# Antibody edits against an OmpR/PhoB-type domain-containing protein

The target is an OmpR/PhoB-type domain-containing protein from Actinomycetota: MANSPLGPAETAVLRVLVDRVGRVTGRPDLNRLAGLDGSERRCDAALVTLRRLLGPGSIKTIRRRGWMLSEQSVDSARFLLDSRR

The starting antibody Fv, with VH and VL each numbered sequentially, is: VH: DVQLQESGPGLVKPSQSLSLTCSVTGYSIASRYAWNWIRQFPGNKLEWMGYIFLKGVTVYNPSLKNRVSITRDTSKNQFFLKLNSVTAEDTARYYCTRFNSKAQYWGQGTLVTVSA VL: DIVMTQSQKFMSTSVGDRVSITCKASQNVRTYLAWYQQKPGQSPKLLIYSASKRFTGVPDRFTGSGSGTDFTLTINNMKSEDLADYFCQQILSSPYTFGAGTKLELK

This is the structural model for those sequences.
């Protein structure tokens, strides 16, 4: 069957960001909640891929704090998660 | 103003395919919104069928068991529903919608009857 | 699938009444719940999104409440133009399922 454009790491990271809409998620929390502990490279690679899929500015980097979905991208993020099913 | 209008045959024979067009004015279907098909059965039950969004990503209701496909033609600003192997249980009013969490636009709906 | 249950199919009411329509989800849908109004011959129209937020142009006599599994649409000071079918829908995850609807009728 045709797969979603999301891989497992991207799905896990995006789910965390969608579950925490309106909140900044720091790197330790993002790794832990997405189940990517011990692999900063997988988390960073997932964020790059998600930004490419959702468009530039879709995931804000909040200096010294972490990441957050932009308000304009929340619905697209939720729809993209549905494509994994 | 965004307007959606459904069109297609109102009568389809069992075992054939149902094909509908949604024509959109006032907004580009290449945008970020999800472009949905929803149907309403006799007795008023509503069923979400699926959507297309982004650069052609689709999500379908698994209850339709791979019978459904949604496609689009951005040059005509239209998106399409195809439902294969129809039976009388597919008789319904079919709506196209633009959806996000804060706003929806619905077409007027078109009745499709599946009957020999 | 998340089943949305509207336990009353019909409700009799009078102009000026306070009316409450309930919707129960089979799983926690947080606040991803919408309410629609549908009048005869028309397509559904969004009333409430995010469980409690009124869509643009909706009169303030319509209020939504609840989270998780139990949701209520309340119409204060019911008016004759409010006679319609009312549907809830969960939009947490696909398939985005609807309740079966509640029809408001005059006594």
């Amino acid at each position: 069957m045709a797969n979603s454009p999301l891989g497992p790491a991207e799905t896990a990271v995006l789910r965390v960001l969608v579950d925490r809409v309106g909140r900044v998620t720091g790197r330790p929390d993002l790794n832990r909640l997405a189940g990517l502990d011990g692999s900063e490279r997988r988390c960073d690679a997932a964020l790059v891929t998600l930004r490419r899929l959702l468009g530039p500015g879709s995931i804000k980097t909040i200096r010294r704090r972490g990441w957050m979905l932009s308000e304009q991208s929340v619905d697209s993020a939720r729809f993209l998660l549905d494509s994994r099913r | 103003d965004v307007q959606l209008q459904e069109s297609g045959p109102g009568l389809v024979k069992p075992s054939q395919s149902l094909s509908l067009t949604c024509s959109v004015t006032g907004y580009s279907i290449a945008s970020r919104y999800a472009w949905n098909w929803i149907r309403q059965f006799p007795g008023n039950k509503l069923e979400w069928m699926g959507y297309i969004f982004l650069k052609g990503v689709t999500v379908y209701n698994p209850s339709l068991k791979n019978r459904v496909s949604i496609t689009r033609d951005t040059s005509k600003n239209q998106f399409f529903l195809k439902l294969n192997s129809v039976t009388a249980e597919d008789t319904a009013r079919y709506y196209c919608t633009r959806f996000n969490s804060k706003a929806q636009y619905w077409g007027q709906g078109t009745l499709v009857t599946v009957s020999a | 699938d998340i089943v949305m249950t509207q336990s009353q199919k019909f409700m009799s009411t009078s102009v000026g009444d306070r009316v409450s329509i309930t919707c129960k989800a089979s799983q926690n849908v947080r606040t991803y719940l919408a309410w629609y109004q549908q009048k005869p011959g028309q397509s559904p129209k969004l009333l409430i999104y995010s469980a409690s937020k009124r869509f643009t142009g909706v009169p303030d006599r319509f209020t939504g409440s609840g989270s998780g599994t139990d949701f209520t649409l309340t119409i204060n000071n019911m008016k004759s133009e409010d006679l319609a079918d009312y549907f809830c829908q969960q939009i947490l995850s696909s398939p985005y399922t609807f309740g079966a609807g509640t029809k408001l009728e005059l006594k």

Every structure and outcome here is a computed prediction, not a laboratory measurement.

## 1. VH A34Y

Q: VH Ala34, in CDR-H1, rests against target Phe79. Could A34Y weaken the interaction?

A: Yes, the predicted loss is large, and no reliable pose emerges. Tyrosine probably needs more room than this spot offers. The starting design remains the template.

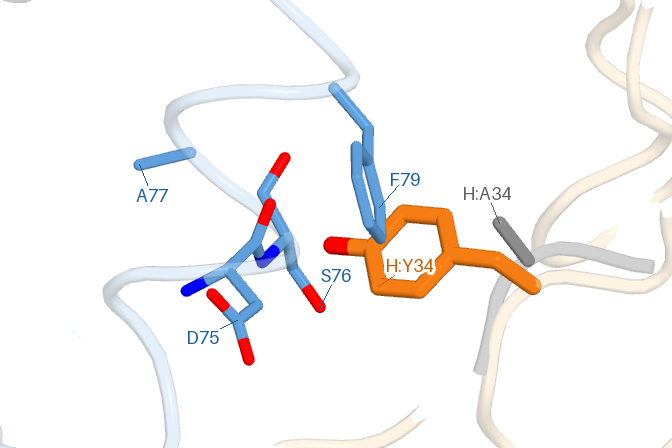
VH A34Y overlaid on the template's pose near target Asp75, Ser76 and Phe79, with the old side chain gray, the new one orange and target residues blue. In every panel, a dashed line is a polar contact in that particular model; the text follows the consensus of the predictions, so the two can differ.

## 2. VH K55Y

Q: VH Lys55, in CDR-H2, has no lasting target contact. What is the verdict on K55Y?

A: Predicted to be beneficial. VH Tyr55 lies against target Pro5 and Leu53 and hydrogen-bonds to the Leu53 backbone. A ring with a polar tip seems to suit this nonpolar patch. This variant becomes the template.

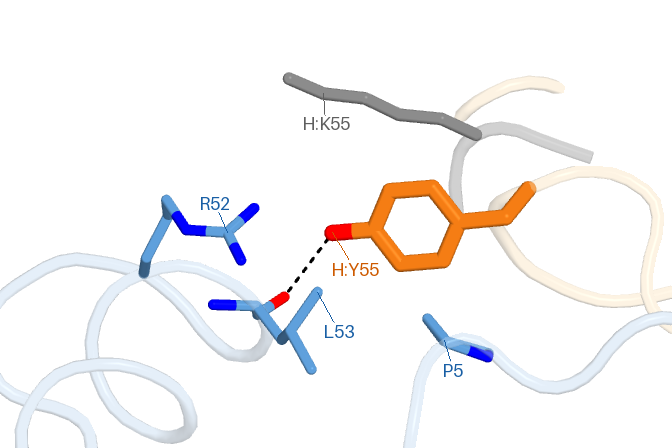
VH K55Y with target Pro5, Arg52 and Leu53.

## 3. VH Y55R + VL Y96D

Q: VH Tyr55 contacts target Pro5 and Leu53, while VL Tyr96, in CDR-L3, hydrogen-bonds to target Asp82. How should Y55R + Y96D rank against the template?

A: Far below it in predicted binding, with no dependable pose. Arginine gives up the ring packing, and aspartate may repel target Asp82. Either could be responsible, and both are dropped.

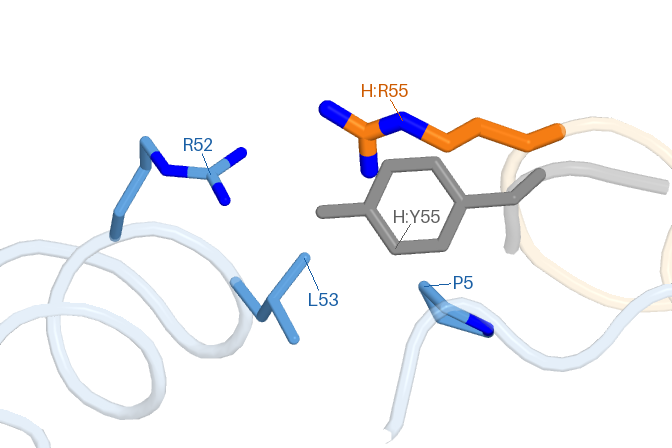
VH Y55R overlaid on the template's pose near target Pro5, Arg52 and Leu53.

## 4. VH Y51W + V59N

Q: In CDR-H2, VH Tyr51 presses on target Phe79 and hydrogen-bonds to its backbone, while VH Val59 touches target Asp82 and Ser83. Could Y51W + V59N weaken the interaction?

A: Unlikely; predicted binding stays similar. VH Trp51 loses the hydrogen bond but contacts target Phe79 and Ser83, while VH Asn59 and VL Ser94 gain hydrogen bonds to target Asp82. Gains and losses may cancel. The template is unchanged.

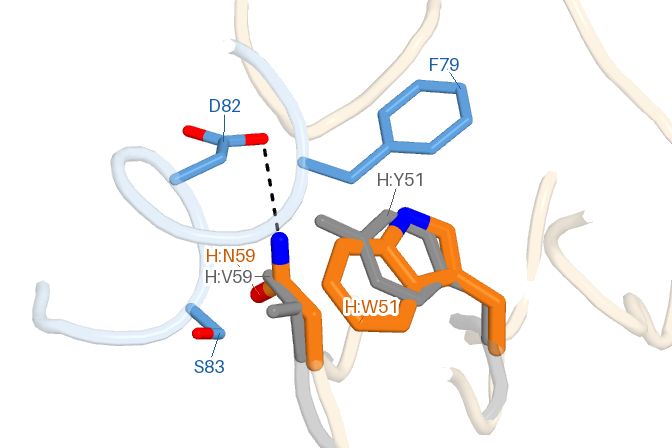
VH Y51W + V59N with target Phe79, Asp82 and Ser83.

## 5. VL L92Y + S94D

Q: In CDR-L3, the VL Leu92 backbone hydrogen-bonds to target Arg78, and VL Ser94 grazes target Asp82 and Arg85. What is the verdict on L92Y + S94D?

A: Strongly detrimental in the prediction, which finds no trustworthy pose. Tyrosine might distort the loop, or aspartate might repel target Asp82; the pair cannot separate these explanations. Neither edit is kept.

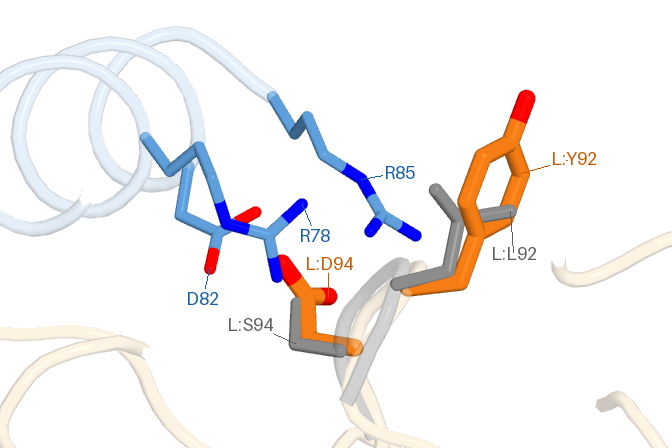
VL L92Y + S94D overlaid on the template's pose near target Arg78, Asp82 and Arg85.

## 6. VH S101G

Q: VH Ser101, in CDR-H3, hydrogen-bonds to target Asp75 through both backbone and side chain. How should S101G rank against the template?

A: Below it in predicted binding. Glycine only brushes target Asp75 and Phe79. Removing the hydroxyl and loosening the loop plausibly costs both bonds. Serine stays.

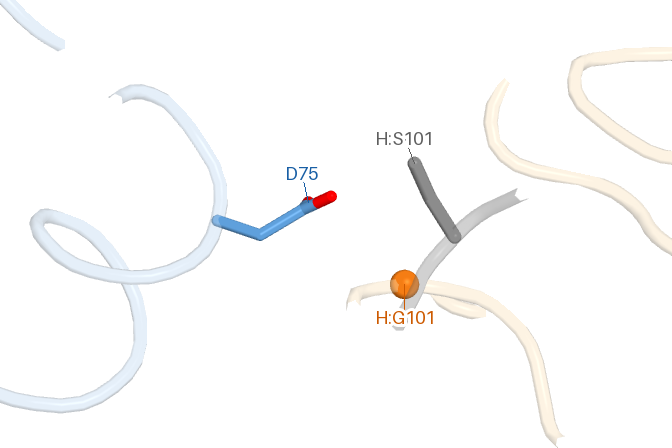
VH S101G with target Asp75.

## 7. VL S93E

Q: VL Ser93, in CDR-L3, makes only glancing contact with target Arg85. Could S93E weaken the interaction?

A: Unlikely; it is predicted to strengthen it. VL Glu93 lies along target Arg85 and forms a salt bridge, probably helped by its reach and opposite charge. Elsewhere, VH Tyr51 and VL Ser94 gain contacts with target Asp82, and VH Val57 with target Pro5, while VH Arg32 loses a backbone hydrogen bond to target Ser76. This becomes the template.

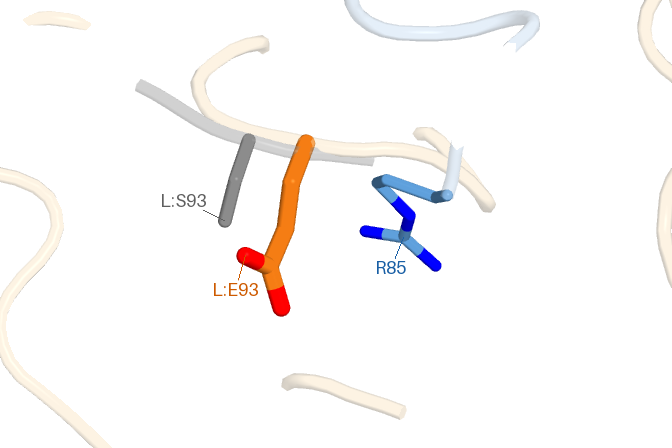
VL S93E with target Arg85.

## 8. VH K102Y + VL Y96I

Q: VH Lys102, in CDR-H3, skims target Asp75, and VL Tyr96 hydrogen-bonds to target Asp82. What is the verdict on K102Y + Y96I?

A: Predicted to be highly detrimental, with no convincing pose. Isoleucine cannot make that hydrogen bond. Both variants that replace VL Tyr96 fare badly, suggesting it matters, but each carries a second edit. The template stands.

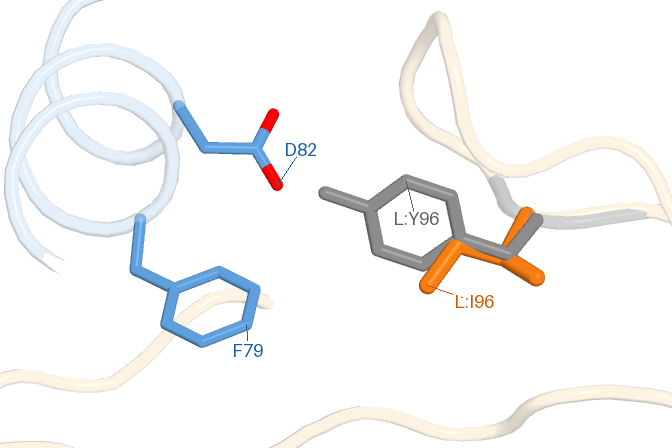
VL Y96I overlaid on the template's pose near target Phe79 and Asp82.

## 9. VH V57H

Q: VH Val57, in CDR-H2, sits against target Pro5. How should V57H rank against the template?

A: Far below it in predicted binding. Histidine contacts target Ser4 and Pro5 and hydrogen-bonds to the backbones of target Asn3, Phe79 and Asp82. However, VH Val59 loses target Ser83, and VL Glu93 and Ser94 lose their bonds to target Arg85. The larger side chain may shift the binder, trading away better contacts. Valine stays.

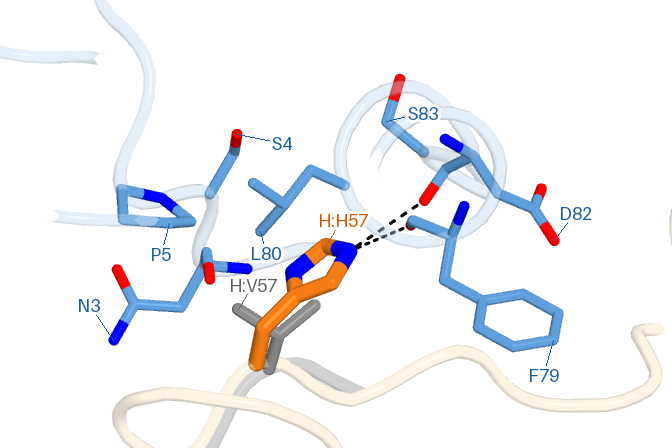
VH V57H with target Asn3, Ser4, Pro5, Phe79 and Asp82.

## 10. VH R32N

Q: VH Arg32, in CDR-H1, leans on target Leu54 and hydrogen-bonds to its backbone. Could R32N weaken the interaction?

A: Unlikely; predicted binding improves. Asparagine gives up those contacts and only grazes target Ser76, so the contacts do not explain the gain. A shorter side chain may be easier to accommodate. This becomes the template.

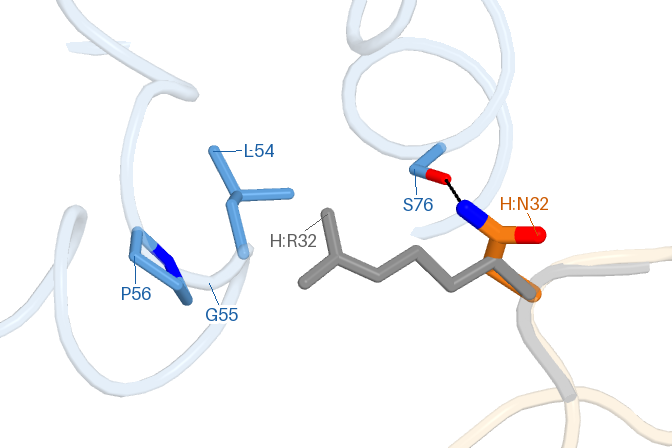
VH R32N with target Leu54, Gly55, Pro56 and Ser76.

## 11. VH Y51I

Q: VH Tyr51 now packs against target Phe79 and Asp82, hydrogen-bonding to the former's backbone and to the latter. What is the verdict on Y51I?

A: Severely detrimental by prediction, with no credible pose. Isoleucine has neither ring nor hydroxyl. Since tryptophan is tolerated alongside VH V59N, the aromatic ring may be the more important feature. Tyrosine stays.

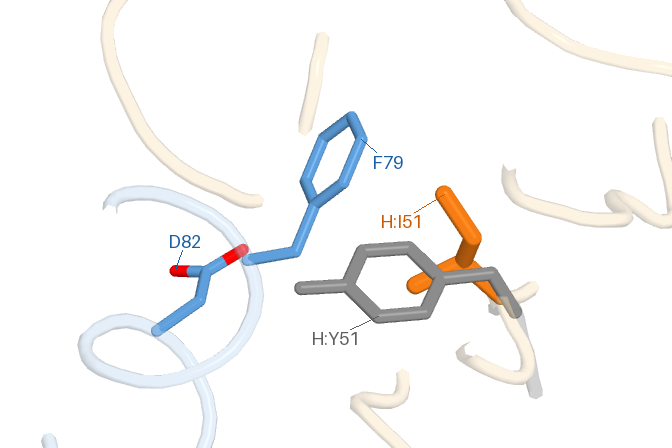
VH Y51I overlaid on the template's pose near target Phe79 and Asp82.

## 12. VH F53L

Q: VH Phe53, in CDR-H2, nestles against target Ser76, Phe79 and Leu80. How should F53L rank against the template?

A: Far below it in predicted binding. Leucine reaches only target Phe79. VH Asn32 gains a backbone hydrogen bond to target Ser76, but VH Tyr51 stops packing against target Asp82, and VH Tyr55 and Gly56 lose hydrogen bonds to target Leu53 and Asn3, respectively. The broad ring probably steadies the whole loop, and it is retained.

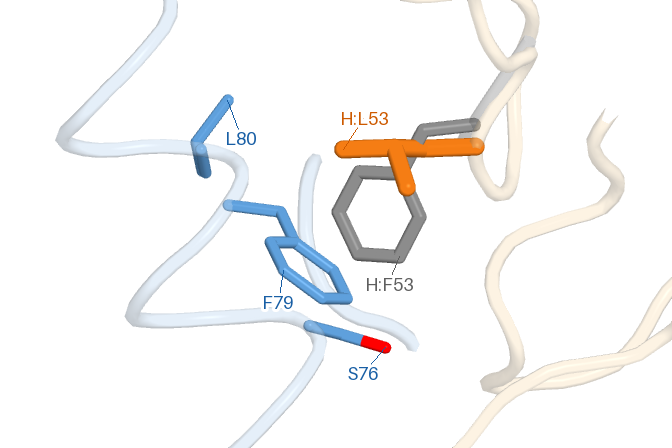
VH F53L with target Ser76, Phe79 and Leu80, the template overlaid on the variant's pose.

## 13. VH G56D + A103S

Q: The backbone of VH Gly56, in CDR-H2, hydrogen-bonds to target Asn3, while VH Ala103, in CDR-H3, has no stable target contact. Could G56D + A103S weaken the interaction?

A: Unlikely; the pair is predicted to strengthen it. Neither new residue touches the target consistently, so contacts offer no explanation, and neither edit can be credited alone. Both enter the template.

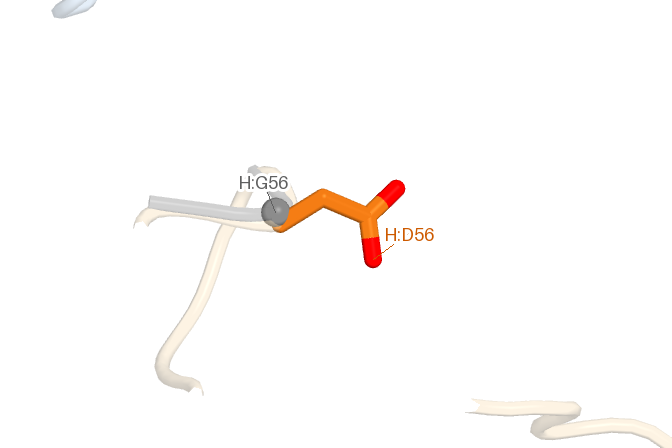
VH G56D, with no target residue close enough to be drawn.

## 14. VH N32D

Q: VH Asn32 lightly touches target Ser76 and Phe79. What is the verdict on N32D?

A: Predicted to be neutral. Aspartate keeps the same faint contacts, suggesting that a short polar residue suffices here, charged or not. The template keeps asparagine.

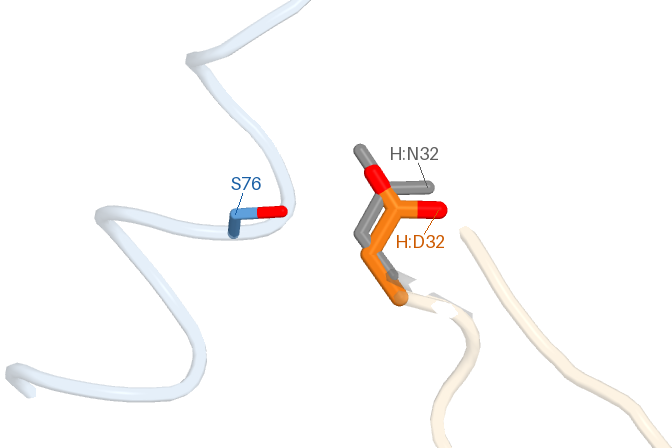
VH N32D with target Ser76.

## 15. VL S94Y

Q: VL Ser94 hydrogen-bonds to target Asp82 and, through its backbone, to target Arg85. How should S94Y rank against the template?

A: About level in predicted binding. Tyrosine keeps the backbone bond and lies against both residues, but loses the bond to target Asp82, while VH Val59 loses target Ser83. The added packing may just offset these losses. Serine stays.

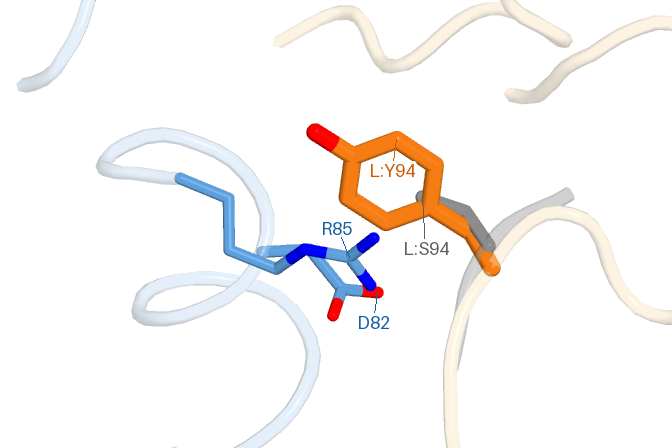
VL S94Y with target Asp82 and Arg85.

## What the target wants

The best design is variant 13, carrying VH R32N + K55Y + G56D + A103S and VL S93E. It has a confidently modelled interface and is predicted to bind far better than the starting design.

Its sequence is: VH: DVQLQESGPGLVKPSQSLSLTCSVTGYSIASNYAWNWIRQFPGNKLEWMGYIFLYDVTVYNPSLKNRVSITRDTSKNQFFLKLNSVTAEDTARYYCTRFNSKSQYWGQGTLVTVSA VL: DIVMTQSQKFMSTSVGDRVSITCKASQNVRTYLAWYQQKPGQSPKLLIYSASKRFTGVPDRFTGSGSGTDFTLTINNMKSEDLADYFCQQILESPYTFGAGTKLELK

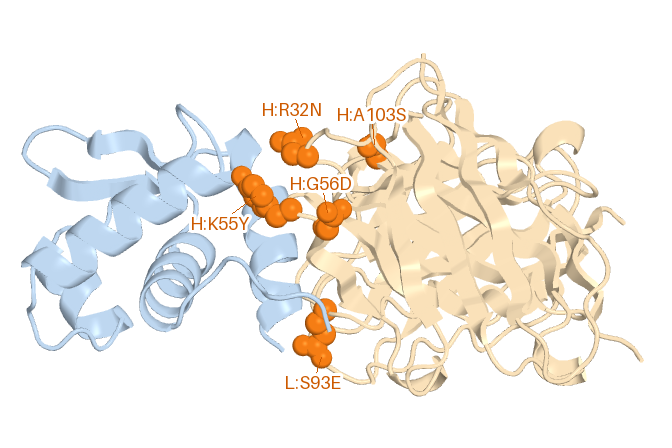
The final complex, with the target pale blue, the binder pale orange and side chains that differ from the start as orange spheres.

The predictions favor an aromatic cluster around helical target Phe79: VH Tyr51, Phe53 and Phe99, with a small VH Ala34 beside them. At target Pro5 and Leu53, they favor VH Tyr55, with compact VH Val57 also against the proline.

The target's charged residues take hydrogen-bond partners. Asp75 pairs with VH Ser101, Asp82 with VH Tyr51 and VL Ser94 and Tyr96, and Arg78 with the backbones of VL Ile91 and Leu92. Glutamate is favored at VL 93 near target Arg85, although its salt bridge is not among the final model's contacts. A short polar residue suits VH 32, and VH Asp56 and Ser103 are supported only as a pair.

The predictions argue against added bulk at VH 34 or 57, aliphatic replacements at VH 51 or 53, and glycine at VH 101. Replacing VL Tyr96 or placing an acid beside target Asp82 also looks risky, though that evidence comes only from paired edits.